# Substitutions in a nanobody designed against the phospholipase C gamma-1 PH domain

The target was the PH domain of human 1-phosphatidylinositol 4,5-bisphosphate phosphodiesterase gamma-1.

Target sequence: RSLEVGTVMTLFYSKKSQRPERKTFQVKLETRQITWSRGADKIEGAIDIREIKEIRPGKTSRDFDRYQEDPAFRPDQSHCFVILYGMEFRLKTLSLQATSEDEVNMWIKGLTWLME

Starting nanobody, numbered sequentially along the chain: QVQLVESGGGLVQAGGSLRLSCAASGFTFSLYAMGWYRQAPGKQRELVAAININGRTNYGDSVKGRFTISRGNAKNTVYLQMNSLSVEDTAVYYCARSTGTLIRRILRGAVAYWGQGTQVTVSS

Structure prediction before any mutation:
Amino acid sequence: RSLEVGTVMTLFYSKKSQRPERKTFQVKLETRQITWSRGADKIEGAIDIREIKEIRPGKTSRDFDRYQEDPAFRPDQSHCFVILYGMEFRLKTLSLQATSEDEVNMWIKGLTWLME
Amino acid sequence: QVQLVESGGGLVQAGGSLRLSCAASGFTFSLYAMGWYRQAPGKQRELVAAININGRTNYGDSVKGRFTISRGNAKNTVYLQMNSLSVEDTAVYYCARSTGTLIRRILRGAVAYWGQGTQVTVSS
Repeated sequence: RSLEVGTVMTLFYSKKSQRPERKTFQVKLETRQITWSRGADKIEGAIDIREIKEIRPGKTSRDFDRYQEDPAFRPDQSHCFVILYGMEFRLKTLSLQATSEDEVNMWIKGLTWLME
Repeated sequence: QVQLVESGGGLVQAGGSLRLSCAASGFTFSLYAMGWYRQAPGKQRELVAAININGRTNYGDSVKGRFTISRGNAKNTVYLQMNSLSVEDTAVYYCARSTGTLIRRILRGAVAYWGQGTQVTVSS
């Protein structure tokens, strides 16, 4: 199953002032990156898969905790996962809501496969 | 609440075999890396084996070729098959759940939850 095609997922930002937004996430095997963009536009961000430190199932980040009381942004645990990445002195989170449990499983298993 | 319950320990003669089981509950079992650690009297707890969510495994040097970790996702259970046991394998064996999906986290001691342990005693 190819993660290269792209998956529309909701990104929960680390900044309090940015509301969650839908982005298209892709794995770029040539550069070993996860990239995201708004629709078919230019890439808005990327992470190097080699910088991933942990893949956590569920709503396991502060990015999700901010919206506990907001009915519009309370996805099921089974639709969410978190990628912890970066350098040990400044770790970052990429907090994602897919539209189904199957999409979460595809991403988690695929990324784990690429990394191990 | 997360629970890990080991079973299958006991007394066995050197050269023998045992199979340990760890029944898991309170989390989505198939999405977490799992492992086995052991602790002999007077020694630090050490990694025995780990398995990631895709079935990839890693073993401590002293058990390679003799022990096999496996998982049954339908039964929420991780197993350790122990063959060719020697006195040096005598220890309390602990089931462990990682913080996430990667075995590299367990290999570096990033264990989120431990079981209560099951005693394995190998007699000469």

All structures and outcomes here were predicted rather than measured, and real binding may differ.

## Asn54→Met and Thr101→Leu

With Asn54→Met in CDR2 and Thr101→Leu in CDR3, the modelled interface deteriorated sharply from that of the starting design. Asn54 had hydrogen-bonded to the backbone of target Lys109, and Thr101 to target Thr112, both in a helix. Their replacements packed against that helix without either bond, although Leu101 kept the main-chain bond to target Ile55. Nonpolar contact was probably a poor exchange at one or both sites.

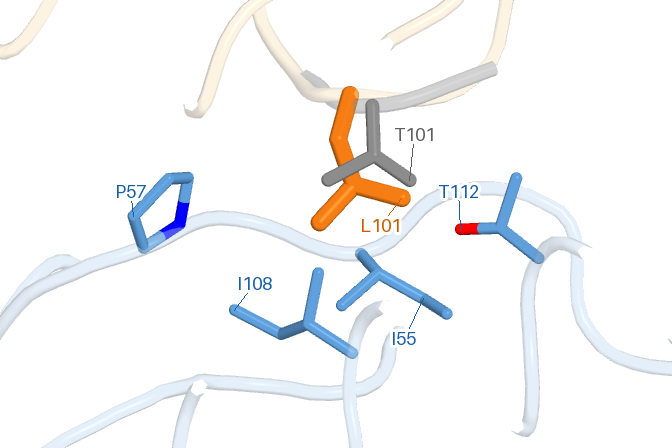
Thr101→Leu, with the old side chain gray, the new one orange, and target Ile55, Pro57, Ile108 and Thr112 blue. Dashes in these pictures mark polar contacts in a single prediction; the text follows the consensus of the predictions, so the two can differ.

## Asn54→Glu and Arg104→Ile

Asn54→Glu with Arg104→Ile was inferior by the score. Glu54 lay against target Lys109 without forming a salt bridge or preserving the backbone hydrogen bond. In CDR3, Ile104 retained a main-chain bond to target Glu116 but gave up arginine's salt bridge there and its hydrogen bond to the backbone of target Met115.

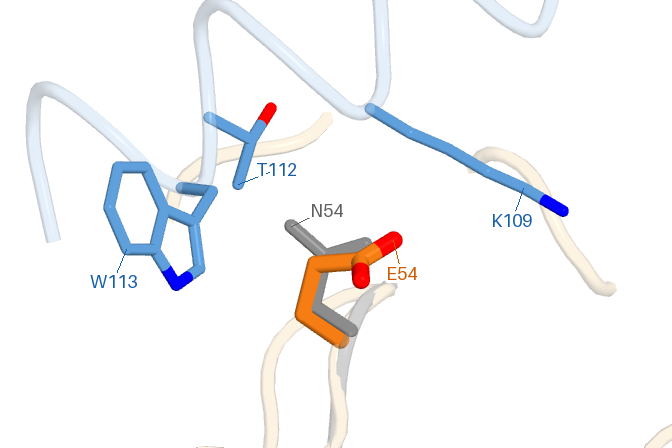
Asn54→Glu beside target Lys109, Thr112 and Trp113.

## Tyr32→Phe, Thr101→Val, Ile103→Leu and Arg105→Gly

Together, these substitutions were predicted to diminish binding greatly. Valine preserved threonine's packing but had no hydroxyl for target Thr112. Gly105 lost the salt bridge to target Glu54, and residue 103 its backbone bond to target Glu116, while Phe32 in CDR1 still rested on target Pro57. The accumulated polar losses offered a plausible explanation.

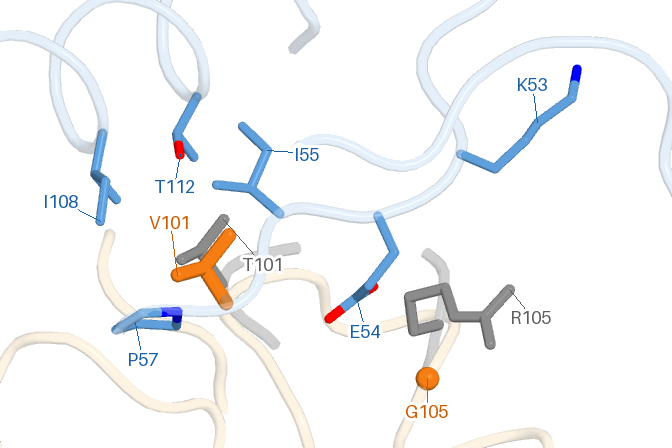
Thr101→Val and Arg105→Gly with target Glu54, Ile55, Pro57 and Thr112.

## Thr99→Ser and Ala110→Arg

The CDR3 pair Thr99→Ser and Ala110→Arg was slightly superior by the score and became the best design so far. Serine kept threonine's hydrogen bond to target Glu54, and neither residue at 110 made a persistent contact in this model. The contacts left the small gain unexplained.

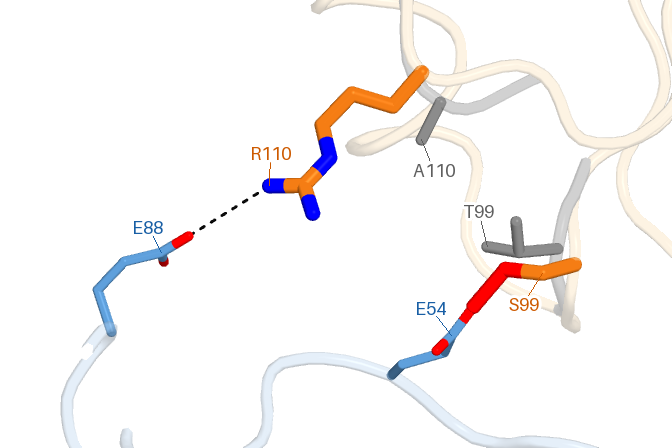
Thr99→Ser and Ala110→Arg with target Glu54 and Glu88.

## Leu31→Asn and Asn54→Phe

Leu31→Asn with Asn54→Phe left the score essentially unchanged and was not kept. Residue 31 exchanged packing on target Pro57 for a hydrogen bond to target Asn105 and contact with Ile108. Phe54 lost its predecessor's hydrogen bond but spread across target Lys109, Thr112 and Trp113, so gains and losses may have cancelled.

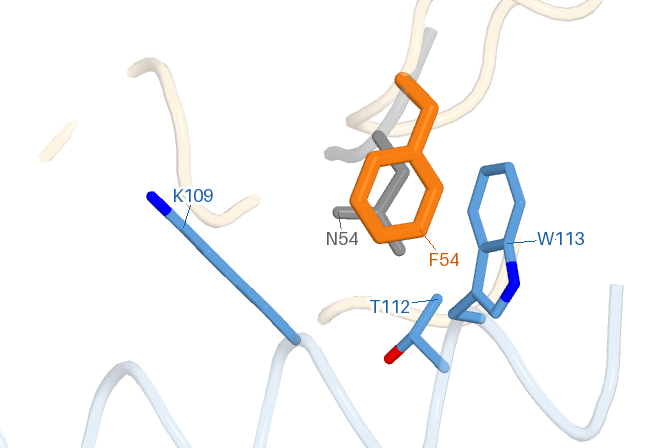
Asn54→Phe beside target Lys109, Thr112 and Trp113.

## Thr101→Ser

Thr101→Ser alone was predicted to stabilize the complex and was carried forward. Serine kept both the main-chain bond to target Ile55 and the hydrogen bond to target Thr112, linking strand and helix. Removing the methyl group cost packing on target Ile55, Pro57 and Ile108, while binder Leu31 now reached Ile108. The site seemed to suit a hydroxyl with as little surrounding bulk as possible.

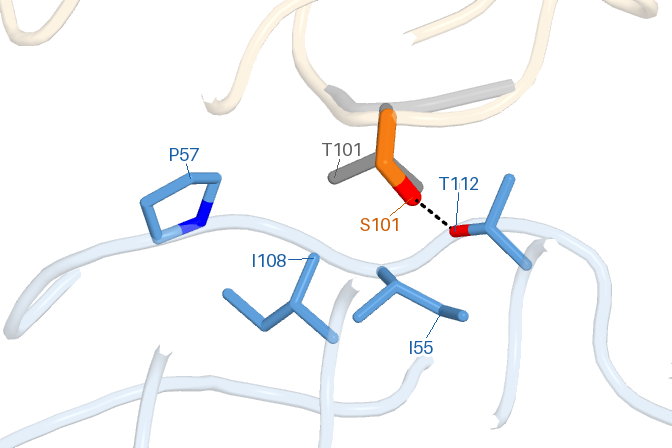
Thr101→Ser among target Ile55, Pro57, Ile108 and Thr112.

## Gly55→Asp, Ser98→Pro, Ile103→Leu and Ile106→Leu

The modelled interface improved slightly with these four substitutions, and all entered the best design so far. Only residue 103 steadily touched the target, with leucine adding packing on Glu116 to the existing backbone bond. Pro98 might have stiffened CDR3, but no individual contribution could be separated.

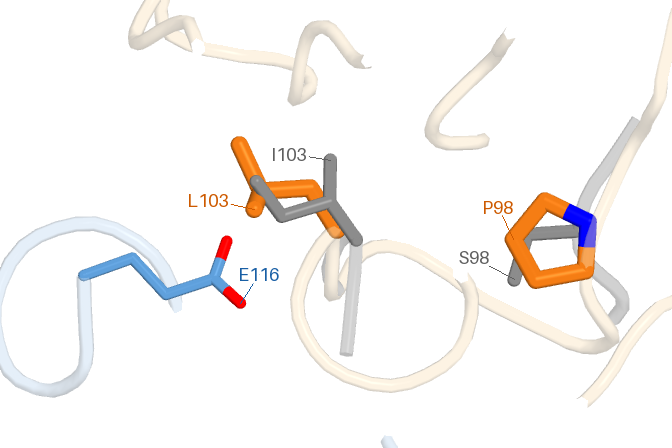
Ile103→Leu and Ser98→Pro with target Glu116.

## Leu31→Ile, Asn52→Arg, Arg56→Lys and Ser99→Arg

This variant was far inferior by the score. Ile31 kept leucine's contacts, and Arg52 and Lys56 replaced hydrogen bonds to target Glu116 with salt bridges. However, Arg99 lost serine's bond to target Glu54 and brought positive charge close to target Arg56. The hydrogen bonds from binder Asn54 to target Lys109 and binder Ser101 to target Thr112 also disappeared, suggesting that the longer side chains disturbed the fit.

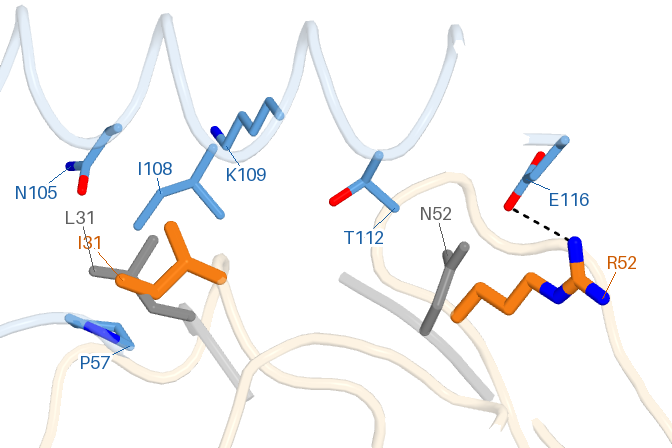
Leu31→Ile and Asn52→Arg with target Pro57, Ile108, Thr112 and Glu116.

## Ile53→Ser, Ser99→Arg, Ser101→Thr and Arg110→Pro

These changes were predicted to diminish binding slightly. Ser53 retained only target Lys109 from the helical patch that isoleucine had covered, Arg99 again approached target Arg56, and Thr101 lacked the bond to target Thr112. Pro110 removed a salt bridge to target Glu88 that Arg110 had acquired in the best design so far. The mild penalty suggested that Arg99 alone did not explain the previous variant's large one.

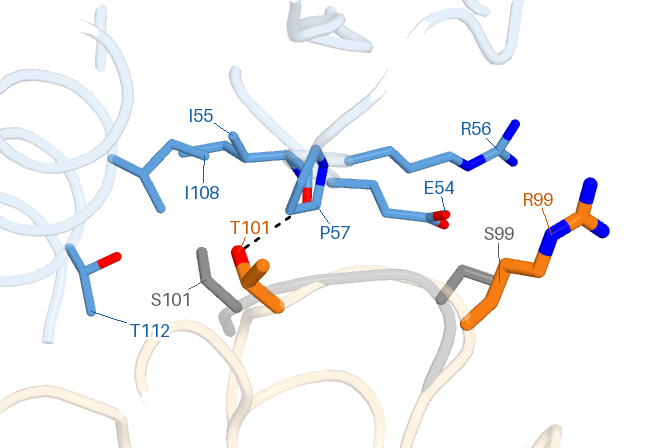
Ser101→Thr and Ser99→Arg with target Glu54, Ile55, Arg56 and Thr112.

## Tyr32→Trp, Asn52→Arg, Gly100→Phe and Ser101→Met

Enlarging these four residues gave a variant far inferior by the score. The nanobody could not be placed reliably, so its new contacts were unknown. Gly100 had skimmed the target strand from Glu54 to Pro57, and Ser101 had bonded to it, making crowding a reasonable but unconfirmed explanation.

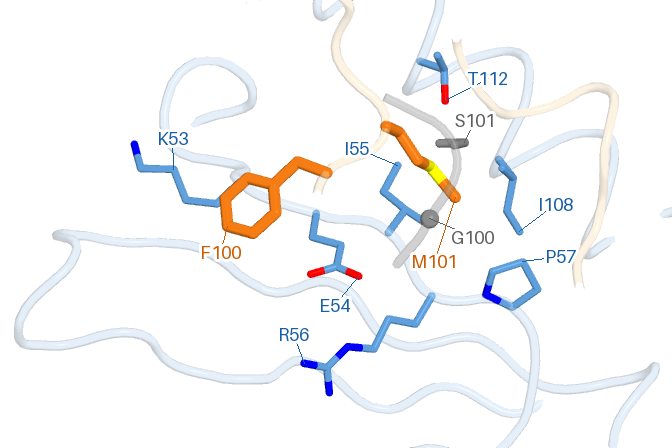
Ser101→Met and Gly100→Phe with target Glu54, Ile55, Arg56, Pro57 and Thr112.

## Leu31→Ile, Ser101→Val, Leu103→Arg and Arg105→Tyr

This combination was predicted to destabilize the complex markedly. Val101 touched target Pro57 but lost both of serine's hydrogen bonds. Arg103 kept only the backbone bond to target Glu116, and Tyr105 traded the salt bridge with target Glu54 for packing and a bond to the backbone of target Lys53. Ile31 changed little. Given the earlier results, position 101 was the leading suspect.

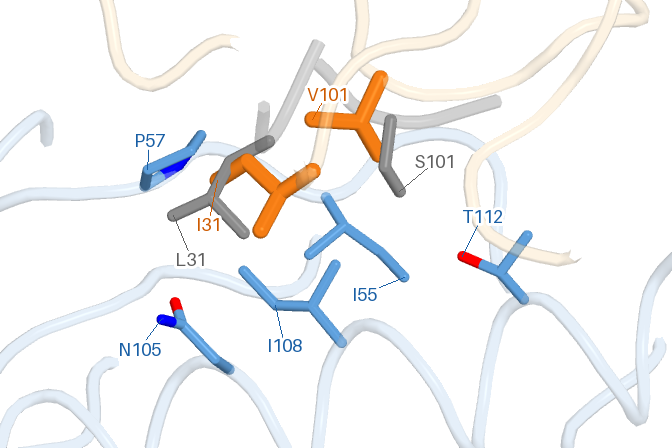
Leu31→Ile and Ser101→Val with target Ile55, Pro57, Asn105, Ile108 and Thr112.

## Asn52→Lys

With Asn52→Lys alone, the modelled interface deteriorated severely. Asparagine had packed against target Thr112 and hydrogen-bonded to target Glu116, whereas lysine made only a salt bridge to Glu116. Nearby, binder Asn54 and Arg56 formed new interactions with that glutamate and lost their bonds to the target backbone. Charge complementarity apparently could not repay the rearrangement of CDR2's hydrogen bonds.

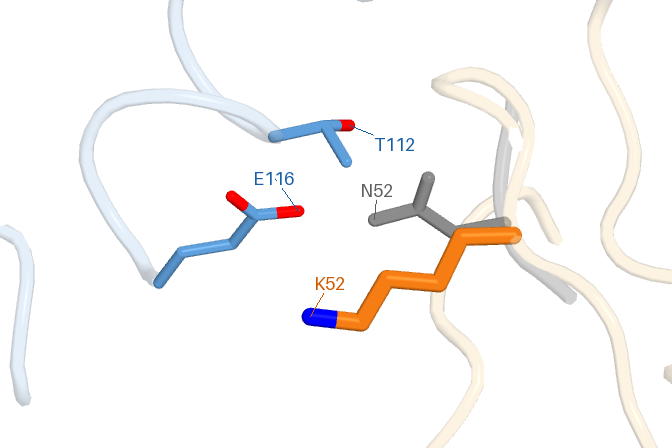
Asn52→Lys beside target Thr112 and Glu116.

## Pro98→Ser, Leu103→Ile, Leu106→Ile and Arg110→Asp

Three reversions combined with Arg110→Asp were slightly inferior by the score. Ile103 no longer packed against target Glu116, and Asp110 could not pair with target Glu88, which carries the same charge. Residues 98 and 106 still had no lasting target contact. The small loss was consistent with undoing earlier small gains.

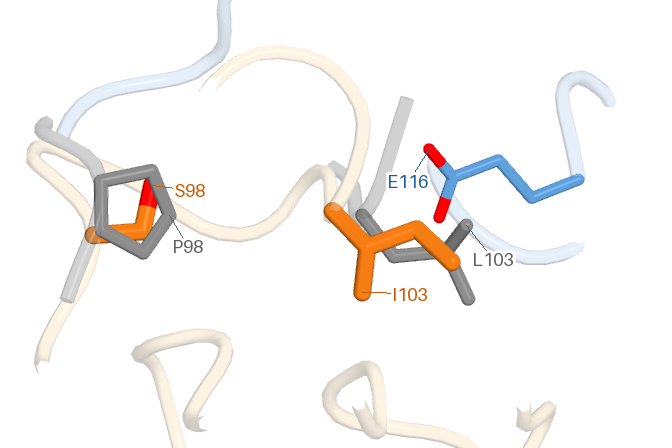
Leu103→Ile and Pro98→Ser with target Glu116.

## Tyr32→Phe and Asn54→Ser

Tyr32→Phe with Asn54→Ser was predicted to destabilize the complex slightly. The ring at 32 still met target Pro57 without its hydroxyl. Ser54, probably too short, lost both the bond to target Lys109 and the packing on target Trp113, making it the likelier cause.

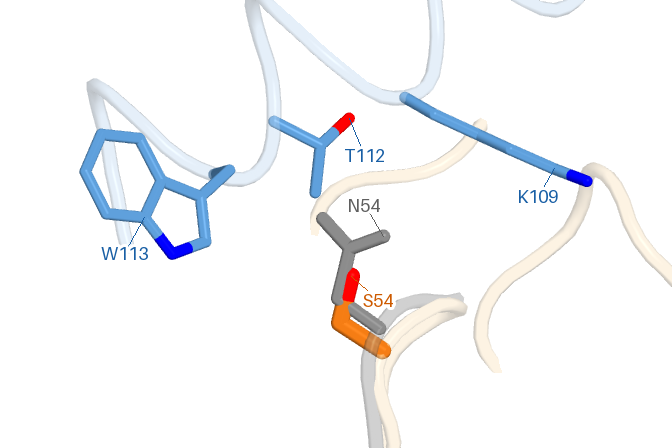
Asn54→Ser with target Lys109, Thr112 and Trp113.

## Asn52→Thr, Arg56→Lys, Leu102→Phe and Ala112→Phe

The modelled interface deteriorated greatly with this set. Thr52 still bonded to target Glu116 but left target Thr112, and Lys56 lost the bond to that glutamate's backbone. Phe102 gave up target Glu116 for the strand residues Lys53 and Ile55, while binder Leu103 lost its backbone bond, hinting that the ring displaced CDR3. Binder Phe112, like the alanine before it, made no stable contact.

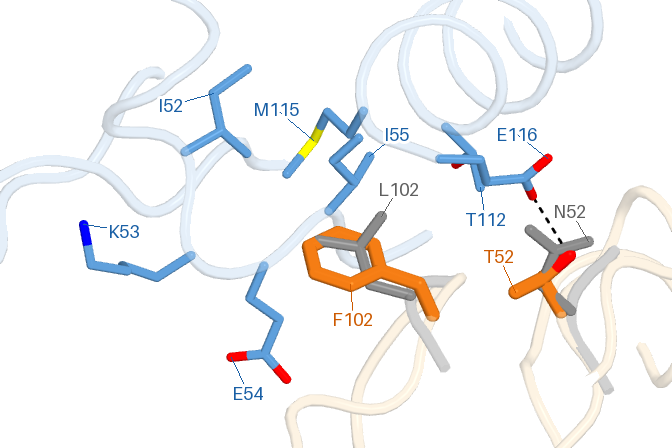
Leu102→Phe and Asn52→Thr with target Lys53, Ile55, Thr112, Met115 and Glu116.

## Leu103→Ile, Arg105→Ala, Leu107→Ile and Arg108→Leu

Predicted binding was about the same with these substitutions, which were not adopted. Ile103 preserved the contacts with target Glu116, and residues 107 and 108 remained unengaged. Target Glu54 lost both its salt bridge to residue 105 and its hydrogen bond to binder Ser99, suggesting that neither was essential.

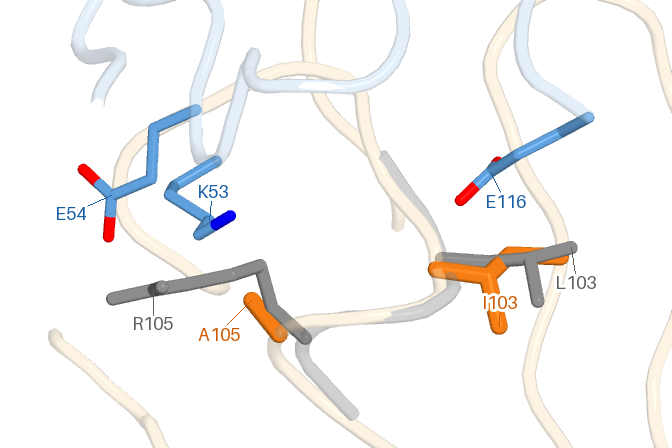
Leu103→Ile and Arg105→Ala with target Lys53, Glu54 and Glu116.

## Ser101→Leu and Arg104→Trp

Ser101→Leu with Arg104→Trp was predicted to diminish binding substantially. Leucine again packed among target Ile55, Pro57 and Ile108 at the expense of the hydrogen bond to target Thr112. Trp104 engaged target Lys53, abandoning target Met115 and the salt bridge to Glu116. Added bulk evidently did not compensate for the lost polar interactions.

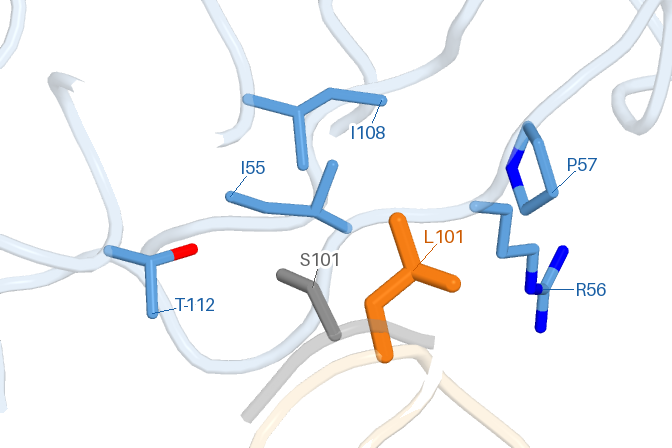
Ser101→Leu among target Ile55, Pro57, Ile108 and Thr112.

## Asn58→Tyr, Leu103→Ile, Arg105→Ala and Leu107→Ile

This variant scored about level with the best design so far and did not replace it. Residues 58 and 107 made no consistent contact, and Ile103 kept only its backbone bond to target Glu116. The interactions of residues 99 and 105 with target Glu54 were lost again, perhaps partly offset by a new salt bridge from binder Arg108 to target Glu88.

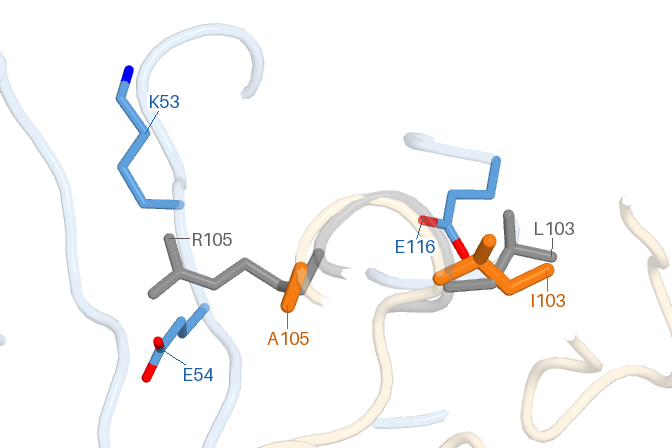
Leu103→Ile and Arg105→Ala shown with target Lys53, Glu54 and Glu116.

## The final design

The overall best design carried Gly55→Asp, Ser98→Pro, Thr99→Ser, Thr101→Ser, Ile103→Leu, Ile106→Leu and Ala110→Arg. It was far superior to the start by the score, and its interface was predicted with confidence.

Final sequence: QVQLVESGGGLVQAGGSLRLSCAASGFTFSLYAMGWYRQAPGKQRELVAAININDRTNYGDSVKGRFTISRGNAKNTVYLQMNSLSVEDTAVYYCARPSGSLLRRLLRGRVAYWGQGTQVTVSS

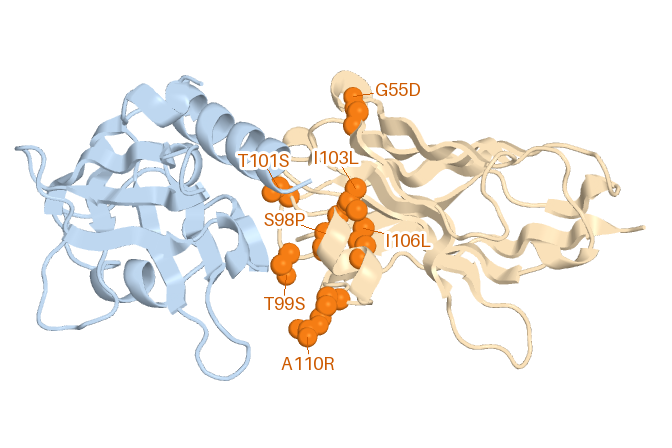
The final complex, with the target pale blue, the binder pale orange and side chains that differ from the start as orange spheres.

## What the target wanted from a binder

The predictions favored a small hydroxyl side chain at binder position 101, whose backbone paired with target Ile55 while it also hydrogen-bonded to target Thr112. Serine there was the only gain isolated to one substitution. Every variant with leucine, valine or methionine there fared far worse, although each carried other changes.

Along the target helix and terminal Glu116, the models preferred Asn52 within a CDR2 hydrogen-bond network that included binder Asn54 and Arg56. Position 54 had some latitude, since phenylalanine was tolerated alongside Asn31. Binder Leu31, Tyr32, Ile53, Leu102 and Leu103 supplied nonpolar packing, and Arg104 held target Met115 and Glu116. The contacts of binder Ser99 and Arg105 with target Glu54 appeared dispensable.

The clearest thing to avoid was a long cationic residue at 52, even when it formed a salt bridge. Combined substitutions also argued against aromatic bulk at 100 or 102, hydrophobic replacements at 104, and positive charge at 99 beside target Arg56. Overall, the predictions favored preserving well-placed hydrogen bonds over adding bulk or charge pairs.